Target, a GNAT family N-acetyltransferase: MNIRTVGYDHPDAVALDREVQAEYVERYGEGDVTPVDAAHFDPPHGLYLIAYDPDGTPVASGGWRSQEGGEEGYADGDAEVKRMFVVRAARGRGLARLMLAALEDSARAAGRRRIVMETGTKQPEAIALYTSSGYEPIPKFGVYRFDEDSRCFGKALTGEREERGAHRERRVGAP

Starting design, a 66-residue minibinder: QNFDVDLSEVDPGSEADFEKYWLAIKRAKRQANEAAAASTDPAERQSLKDQDQGLYEKLIELVEMM

This is the structural model for those sequences.
């Protein structure tokens, strides 16, 4: 398994995005209407990842882009995950969790304060992934913020912690 | 049955209009889908599916206006 940073306009990224949209149409009757600009995934303000099998086959994707507070309901310092996808033949191998961890690490390294994503009540596997990965429900954001089926999740990336006195940090239940 | 939403009076940048028209389009799409599921006429079902597609395209238009 090899995870690579690519541009959102990379041929493999374009092909996977097409599969994502086709699956949304097939399963849900419509694709994602959120505007996406390739530049939004350029480091350091974003990132796009593709996971490859050892034979070079692209099997998973996911990216994040920077968001700041405003009318759409984001908060300053948000990293918004977009285009999380595992090809059908590669599902059941823990790739989504692996990709999510990589996105969290990169967003934290870029100084983002919270990682967030939007999904729907008709995507129970995504909801289960996020809730089992320590994400919490948050107020809706983005273009789907008024959609009754939309669900938004978030996880803090800054645990601004004074690392001096490590034994105090290890106390269970401490405020 | 004709489930359509007119976007000509949308105020770009109005959060209230975004909510109003988003909900209107979603309601129209639900109604068209329910009507298609209830219909036994193939031509009527196709017309309703075409209306749903047109409403999806209007949803994209709404997002792009704002």
């Amino acid at each position: 398994m090899n995870i690579r940073t690519v541009g959102y306009d990379h041929p493999d990224a374009v092909a996977l995005d097409r599969e994502v949209q086709a699956e949304y149409v097939e399963r849900y009757g419509e694709g994602d209407v959120t505007p996406v600009d390739a530049a939004h995934f350029d480091p350091p303000h974003g990132l796009y990842l593709i996971a490859y099998d050892p034979d070079g086959t692209p099997v998973a994707s996911g990216g994040w882009r920077s968001q700041e507070g405003g009318e759409e309901g984001y908060a300053d310092g948000d990293a918004e995950v977009k285009r999380m996808f595992v090809v059908r033949a590669a599902r059941g191998r823990g790739l989504a969790r692996l990709m999510l961890a990589a996105l969290e690490d990169s967003a934290r390294a870029a100084g983002r304060r919270r990682i967030v994503m939007e999904t729907g009540t008709k995507q129970p596997e995504a909801i289960a992934l996020y809730t089992s990965s320590g994400y919490e429900p948050i107020p809706k954001f983005g273009v789907y913020r008024f959609d009754e089926d939309s669900r938004c999740f978030g996880k803090a990336l800054t645990g601004e912690r004074e690392e001096r006195g490590a034994h105090r940090e290890r106390r269970v239940g401490a405020p | 049955q004709n489930f359509d939403v007119d976007l000509s009076e949308v105020d770009p940048g109005s959060e209230a209009d975004f909510e109003k028209y988003w909900l209107a389009i979603k309601r129209a799409k639900r109604q068209a889908n329910e009507a298609a599921a209830a219909s036994t006429d193939p031509a009527e079902r196709q017309s309703l599916k075409d209306q749903d597609q047109g409403l999806y395209e209007k949803l994209i238009e709404l997002v792009e206006m704002m």

The site is made of target loops. One stretch supplies G29 to V33 and P35, another supplies V143, Y144, R145, F146 and D147, and E71 also borders the binder. The binder's first helix mainly faces the V143 to D147 stretch, while its second lies mostly along E30, G31, V33 and P35. All structures and outcomes here are computed, and none has been checked by experiment. Each variant is made from the best design so far, called the reference, and compared with it. Mutations always refer to the binder.

Problem: What does L23Q, in the first helix, do to the starting design?

Solution: The modelled interface improves greatly. L23 only grazes target F146, whereas Q23 hydrogen bonds to that residue's backbone, and binder W22 gains a hydrogen bond to target D147. An amide can pair with exposed backbone as a leucine side chain cannot, which may explain the gain. L23Q is carried forward in the new reference.

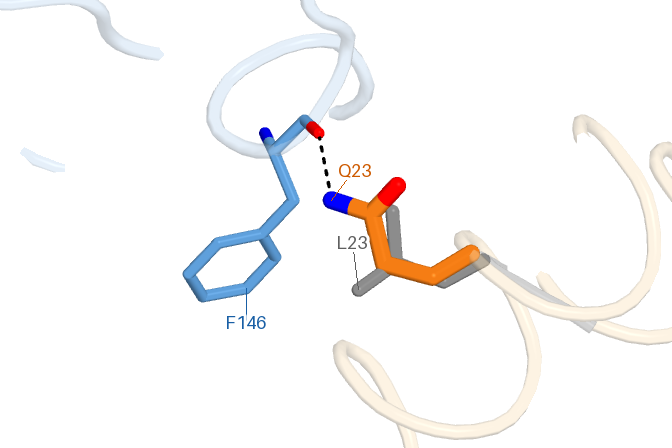
L23Q beside target F146, with the old side chain in gray, the new one in orange and the target in blue. Each close-up shows one of several predicted models, with close polar atoms joined by dashes; some don't hold up in repeat predictions, and the text doesn't count them.

Problem: How does E19Y, one turn earlier in the same helix, compare with the reference?

Solution: It ranks far worse. E19 rests against target F146, but with tyrosine the binder can no longer be placed reliably. Pairing two aromatic rings may look attractive, yet this spot possibly lacks room for a rigid, bulky side chain. E19 stays.

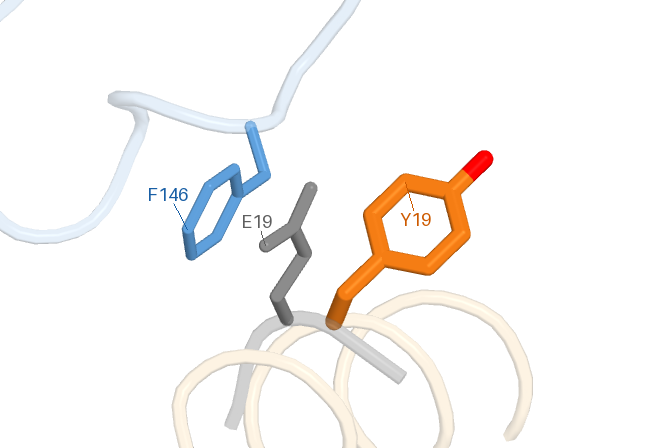
E19Y shown with target F146.

Problem: K29L puts a hydrophobic residue farther along the first helix. What follows?

Solution: The mutation is predicted to impair binding severely. K29 forms a salt bridge with target E30, and the leucine variant has no dependable bound arrangement. Leaving that acidic side chain without its positive partner is a likely cause, and the reference keeps its lysine.

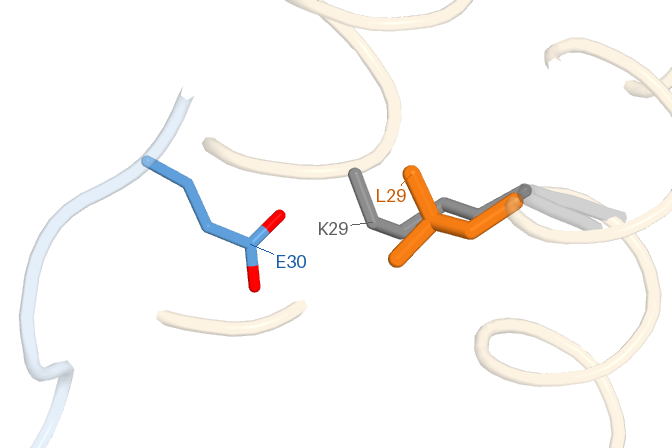
K29L and target E30, with the variant laid onto the reference pose.

Problem: In the second helix, is Y56D expected to help or hurt?

Solution: It is expected to hurt a great deal and is dropped. Y56 lies across target E30, G31 and V33, while the variant's position on the target is uncertain. Aspartate offers much less surface than the ring and would bring a negative charge near E30. Either could contribute.

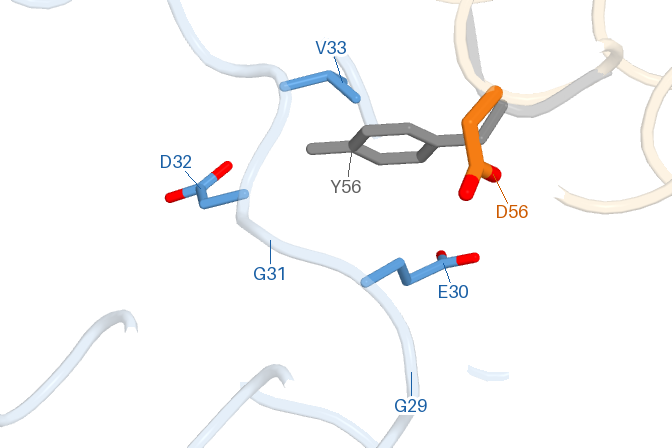
Y56D overlaid on the reference pose, with target residues G29 to V33.

Problem: How does the design fare with R30Y in the first helix?

Solution: The modelled interface deteriorates sharply, so the reference stands. R30 makes a salt bridge with target E148, and no trustworthy complex emerges with tyrosine. This variant alone cannot separate the loss of the charge pair from the arrival of a ring.

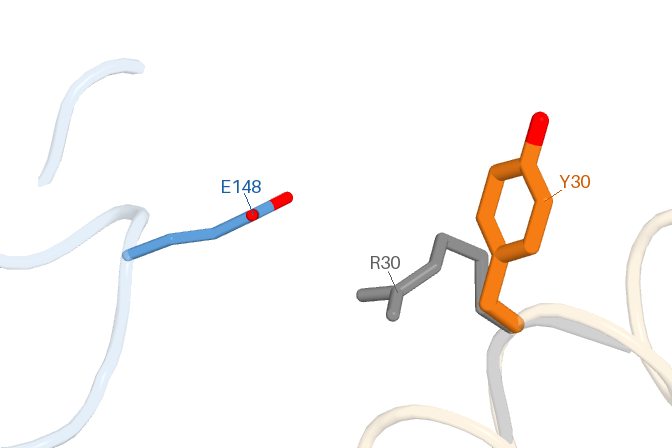
R30Y near target E148, with the variant superimposed on the reference pose.

Problem: What happens with R30Q at the same position?

Solution: The ranking is essentially unchanged, and R30 is retained. Q30 gives up the salt bridge to target E148 and finds no lasting contact in its place. The bridge therefore seems dispensable, which suggests that the trouble with R30Y comes from the tyrosine itself.

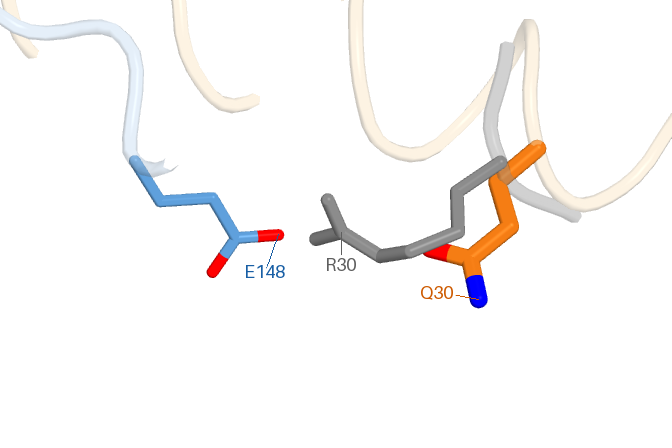
R30Q shown with target E148.

Problem: Y56T places a small, uncharged residue in the second helix. How does it rank?

Solution: Far worse than the reference, which keeps Y56. With the ring that covers target E30, G31 and V33 gone, the binder again has no well-defined placement. Because threonine is neutral, charge repulsion cannot explain both this result and Y56D. Lost packing is the more plausible common cause.

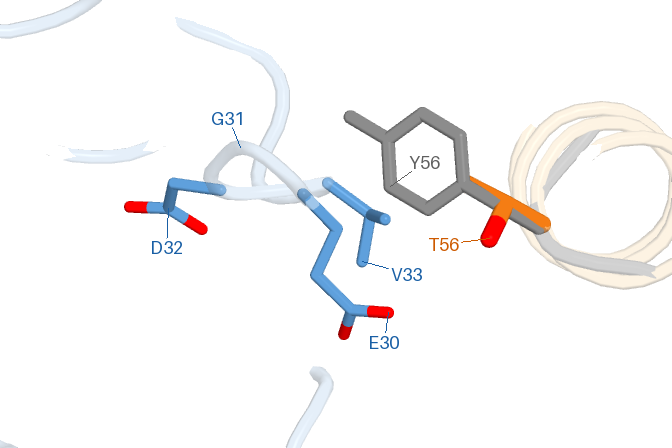
Y56T laid onto the reference pose, alongside target E30, G31, D32 and V33.

Problem: What is the effect of W22R, in the middle of the first helix?

Solution: Predicted binding is heavily impaired, and the mutation is discarded. W22 touches target V33, V143, Y144, F146 and D147 and hydrogen bonds to D147, so it spans both main loop stretches. R22 holds no consistent contact, and the binder adopts a different pose. A flexible, charged chain apparently cannot replace the broad indole ring as an anchor.

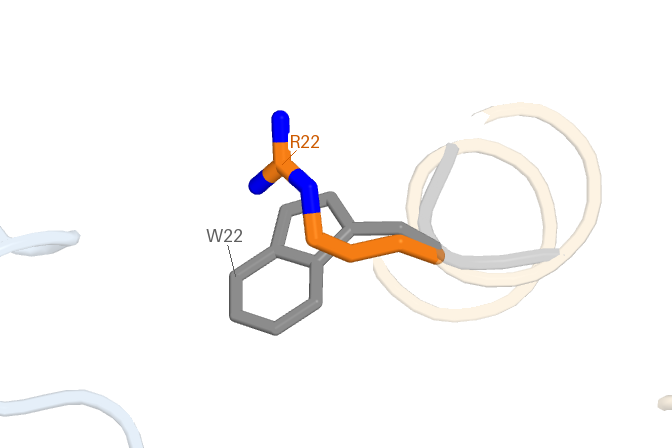
W22R with the earlier binder laid onto the variant's pose and no target residue near enough to draw.

Problem: Near the start of the first helix, what does E15I do?

Solution: This variant ranks much worse and is set aside. E15 forms a salt bridge with target R145 and leans on F146, although it also sits near the like charge of target E71. Isoleucine yields no convincing bound structure. Any relief from repulsion seems outweighed by having no polar group to offer R145.

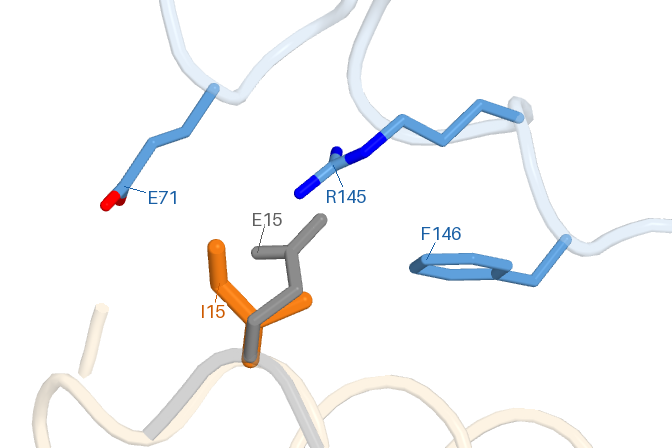
E15I among target E71, R145 and F146.

Problem: Y56R introduces a long, positive side chain into the second helix. Does the modelled interface improve or deteriorate?

Solution: It deteriorates, though less than with aspartate or threonine. R56 preserves the tyrosine's contacts with target E30 and G31 but misses V33, and binder F18 loses its contact with target V143. Arginine's length probably replaces part of the ring's packing without covering the hydrophobic valine. Y56 remains.

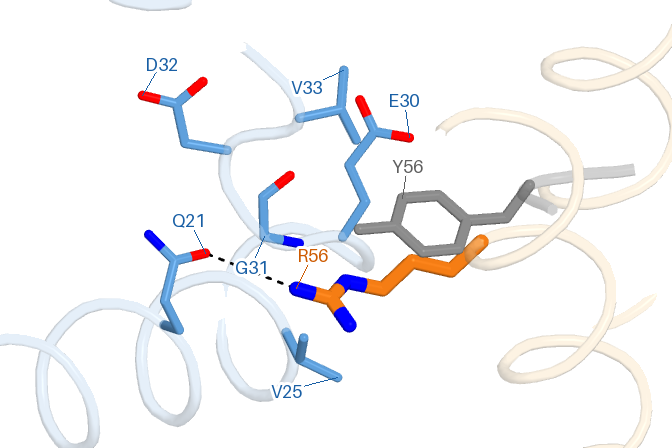
Y56R with target Q21, V25 and the stretch from E30 to V33.

Problem: E15G removes a side chain from the first helix. What is the expected result?

Solution: It is expected to hurt substantially, leaving the reference as it is. Glycine avoids the like charge of target E71 but keeps neither the salt bridge to R145 nor the contact with F146. The hydrogen bond from binder W22 to target D147 also disappears. Beyond the lost contacts, glycine may loosen the helix.

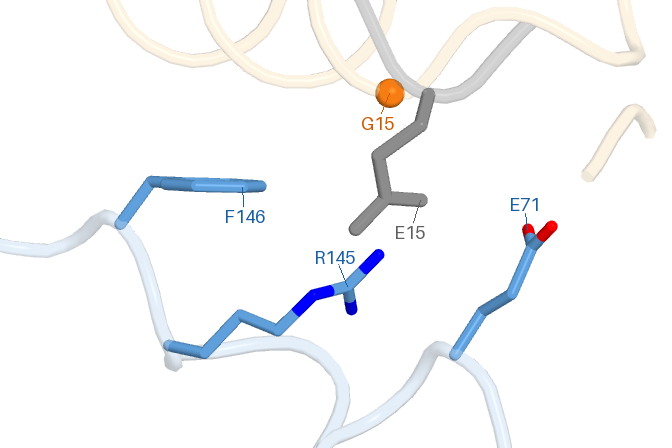
E15G shown with target E71, R145 and F146.

Problem: How does W22F, an exchange of one aromatic residue for another, compare?

Solution: It ranks worse, so W22 is kept. F22 still meets target Y144 and D147, but it loses V33, V143 and F146 and cannot make the side-chain hydrogen bond to D147. The setback is milder than with arginine, suggesting that a smaller ring does part of the job while tryptophan reaches across the site.

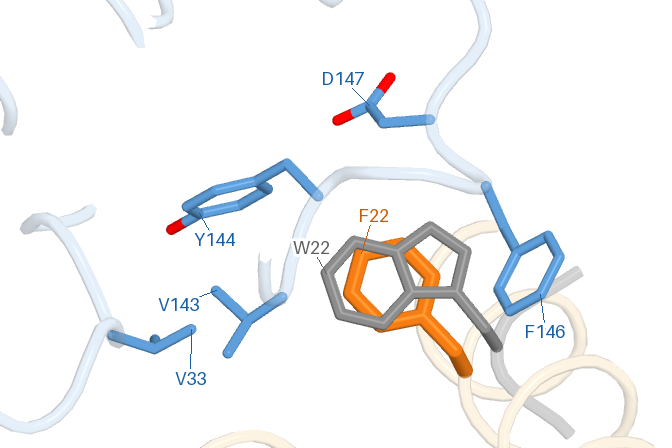
W22F with target V33, V143, Y144, F146 and D147.

Problem: What comes of E15N, which puts a short amide in the first helix?

Solution: The modelled interface improves, and E15N joins L23Q in the reference. N15 trades the salt bridge with target R145 for a hydrogen bond, stays against F146, and touches E71 without a like charge. Unlike isoleucine or glycine, it appears to remove the repulsion while still partnering R145. The bond from binder W22 to target D147 is lost here too, so that loss alone is unlikely to explain E15G.

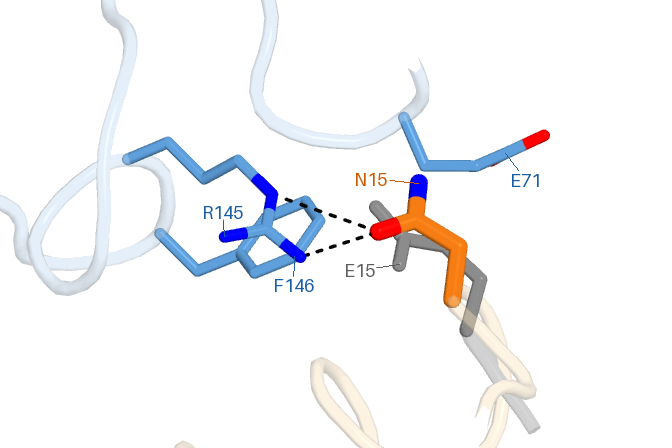
E15N beside target E71, R145 and F146.

Problem: E19M brings a flexible, nonpolar side chain to the first helix. How does it fare?

Solution: It is predicted to impair binding markedly and is not adopted. E19 contacts target F146, but the methionine variant cannot be positioned with any certainty. Since methionine is flexible, the rigidity of tyrosine cannot be the whole story at this position. Both results may instead reflect the loss of a strongly polar tip.

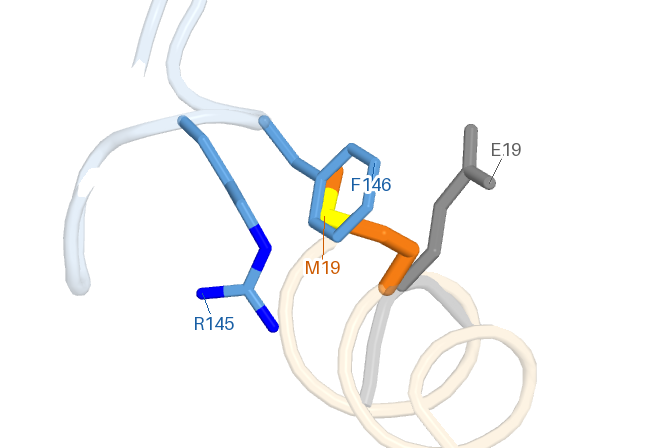
E19M superimposed on the reference pose, with target R145 and F146.

Problem: E19K reverses the charge at that position. Is it expected to help or hurt?

Solution: It is expected to help, and the reference becomes E15N+E19K+L23Q. K19 lies against target F146 just as glutamate does, and binder W22 regains its hydrogen bond to target D147. Lysine's carbon chain can meet the ring while its charged end stays in water. A positive charge may also suit a site with several acidic residues, although K19 shows no salt bridge.

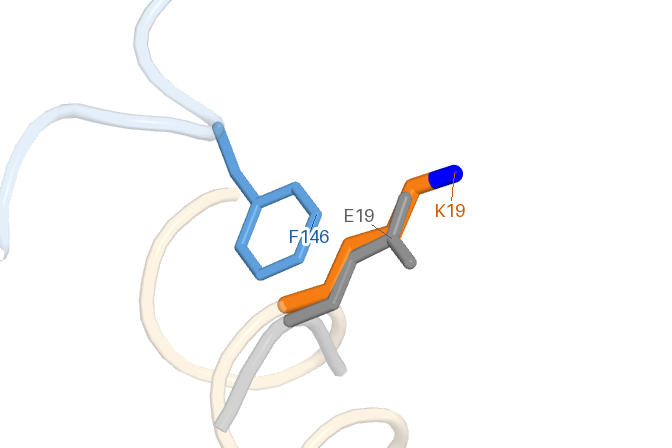
E19K next to target F146.

Problem: Q23N shortens a first-helix amide by one carbon. Where does the variant rank?

Solution: It ranks worse, and Q23 stays. In the current reference Q23 only brushes target F146, without the backbone hydrogen bond seen earlier, and N23 makes similarly faint contact. Glutamine's longer reach may matter, but the contacts do not explain the difference.

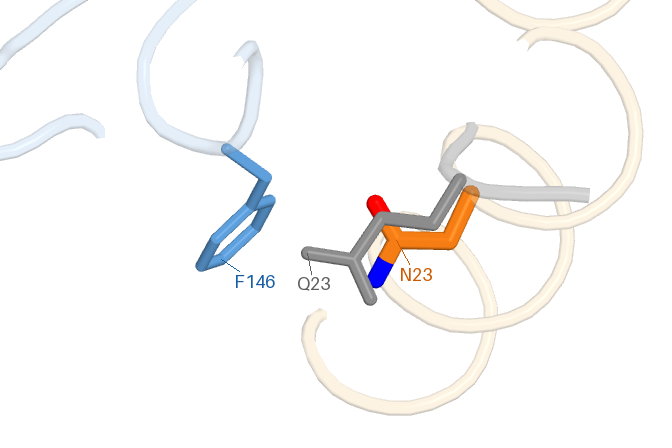
Q23N shown with target F146.

Problem: What does K19Q, a change from charged to neutral in the first helix, do?

Solution: The modelled interface deteriorates, so K19 is retained. Both side chains rest on target F146, and that contact cannot account for the result. Taken with the other variants here, it suggests that a positive tip is preferred, other strongly polar tips are tolerated, and more hydrophobic residues fit poorly.

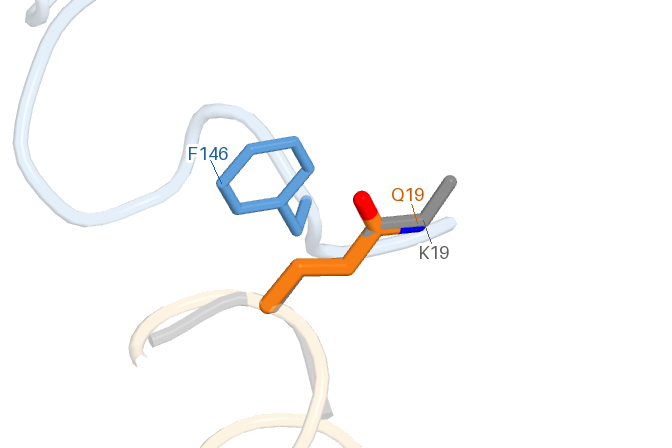
K19Q beside target F146.

Problem: How does the design respond to K26I, a branched hydrophobic substitution in the first helix?

Solution: The variant ranks far worse and is not kept. K26 forms a salt bridge with target D147, whereas isoleucine leaves the binder without a credible placement. As with K29L, the likely cost is a nonpolar group where an acidic target residue had a positive partner.

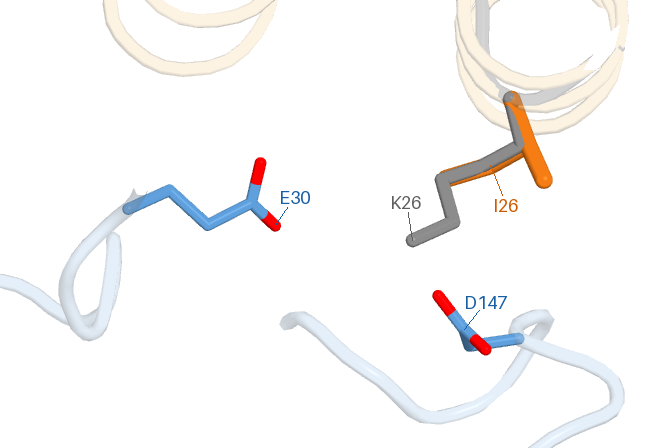
K26I laid onto the reference pose, with target E30 and D147.

The best design overall is E15N+E19K+L23Q. It ranks far better than the starting design, and its interface is predicted with confidence.

Final sequence: QNFDVDLSEVDPGSNADFKKYWQAIKRAKRQANEAAAASTDPAERQSLKDQDQGLYEKLIELVEMM

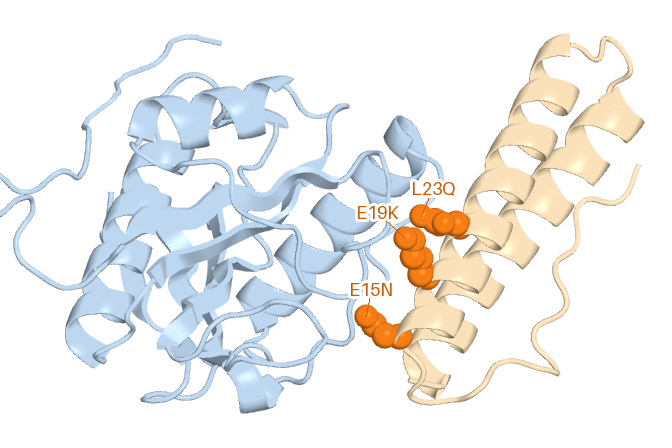
The whole final complex, with the target in pale blue, the binder in pale orange and the side chains of E15N+E19K+L23Q as orange spheres.

The predictions favor a binder that lays large aromatic side chains across this target's loops. Binder W22 links target V33 to the V143 to D147 stretch, and binder Y56 covers target E30, G31 and V33 while hydrogen bonding to the G31 backbone. Every replacement tried at these two positions ranks worse. Binder F18 adds packing against target V143, R145 and F146, and binder I60 and V63 together meet target V33, P35 and V143, though no variant tests these three binder positions.

Around that core, the predictions favor polar side chains matched to their neighbors: lysines at binder positions 26 and 29 for target D147 and E30, and a neutral asparagine at 15 that bonds to target R145 without repelling E71. Near target F146, lysine is preferred at 19 and glutamine at 23. Position 30 does about equally well with arginine or glutamine. The changes to avoid are shrinking or removing the rings at 22 and 56, placing glycine at 15, and exchanging the polar residues at 15, 19, 26, 29 or 30 for hydrophobic or aromatic ones, even where a target ring lies close by.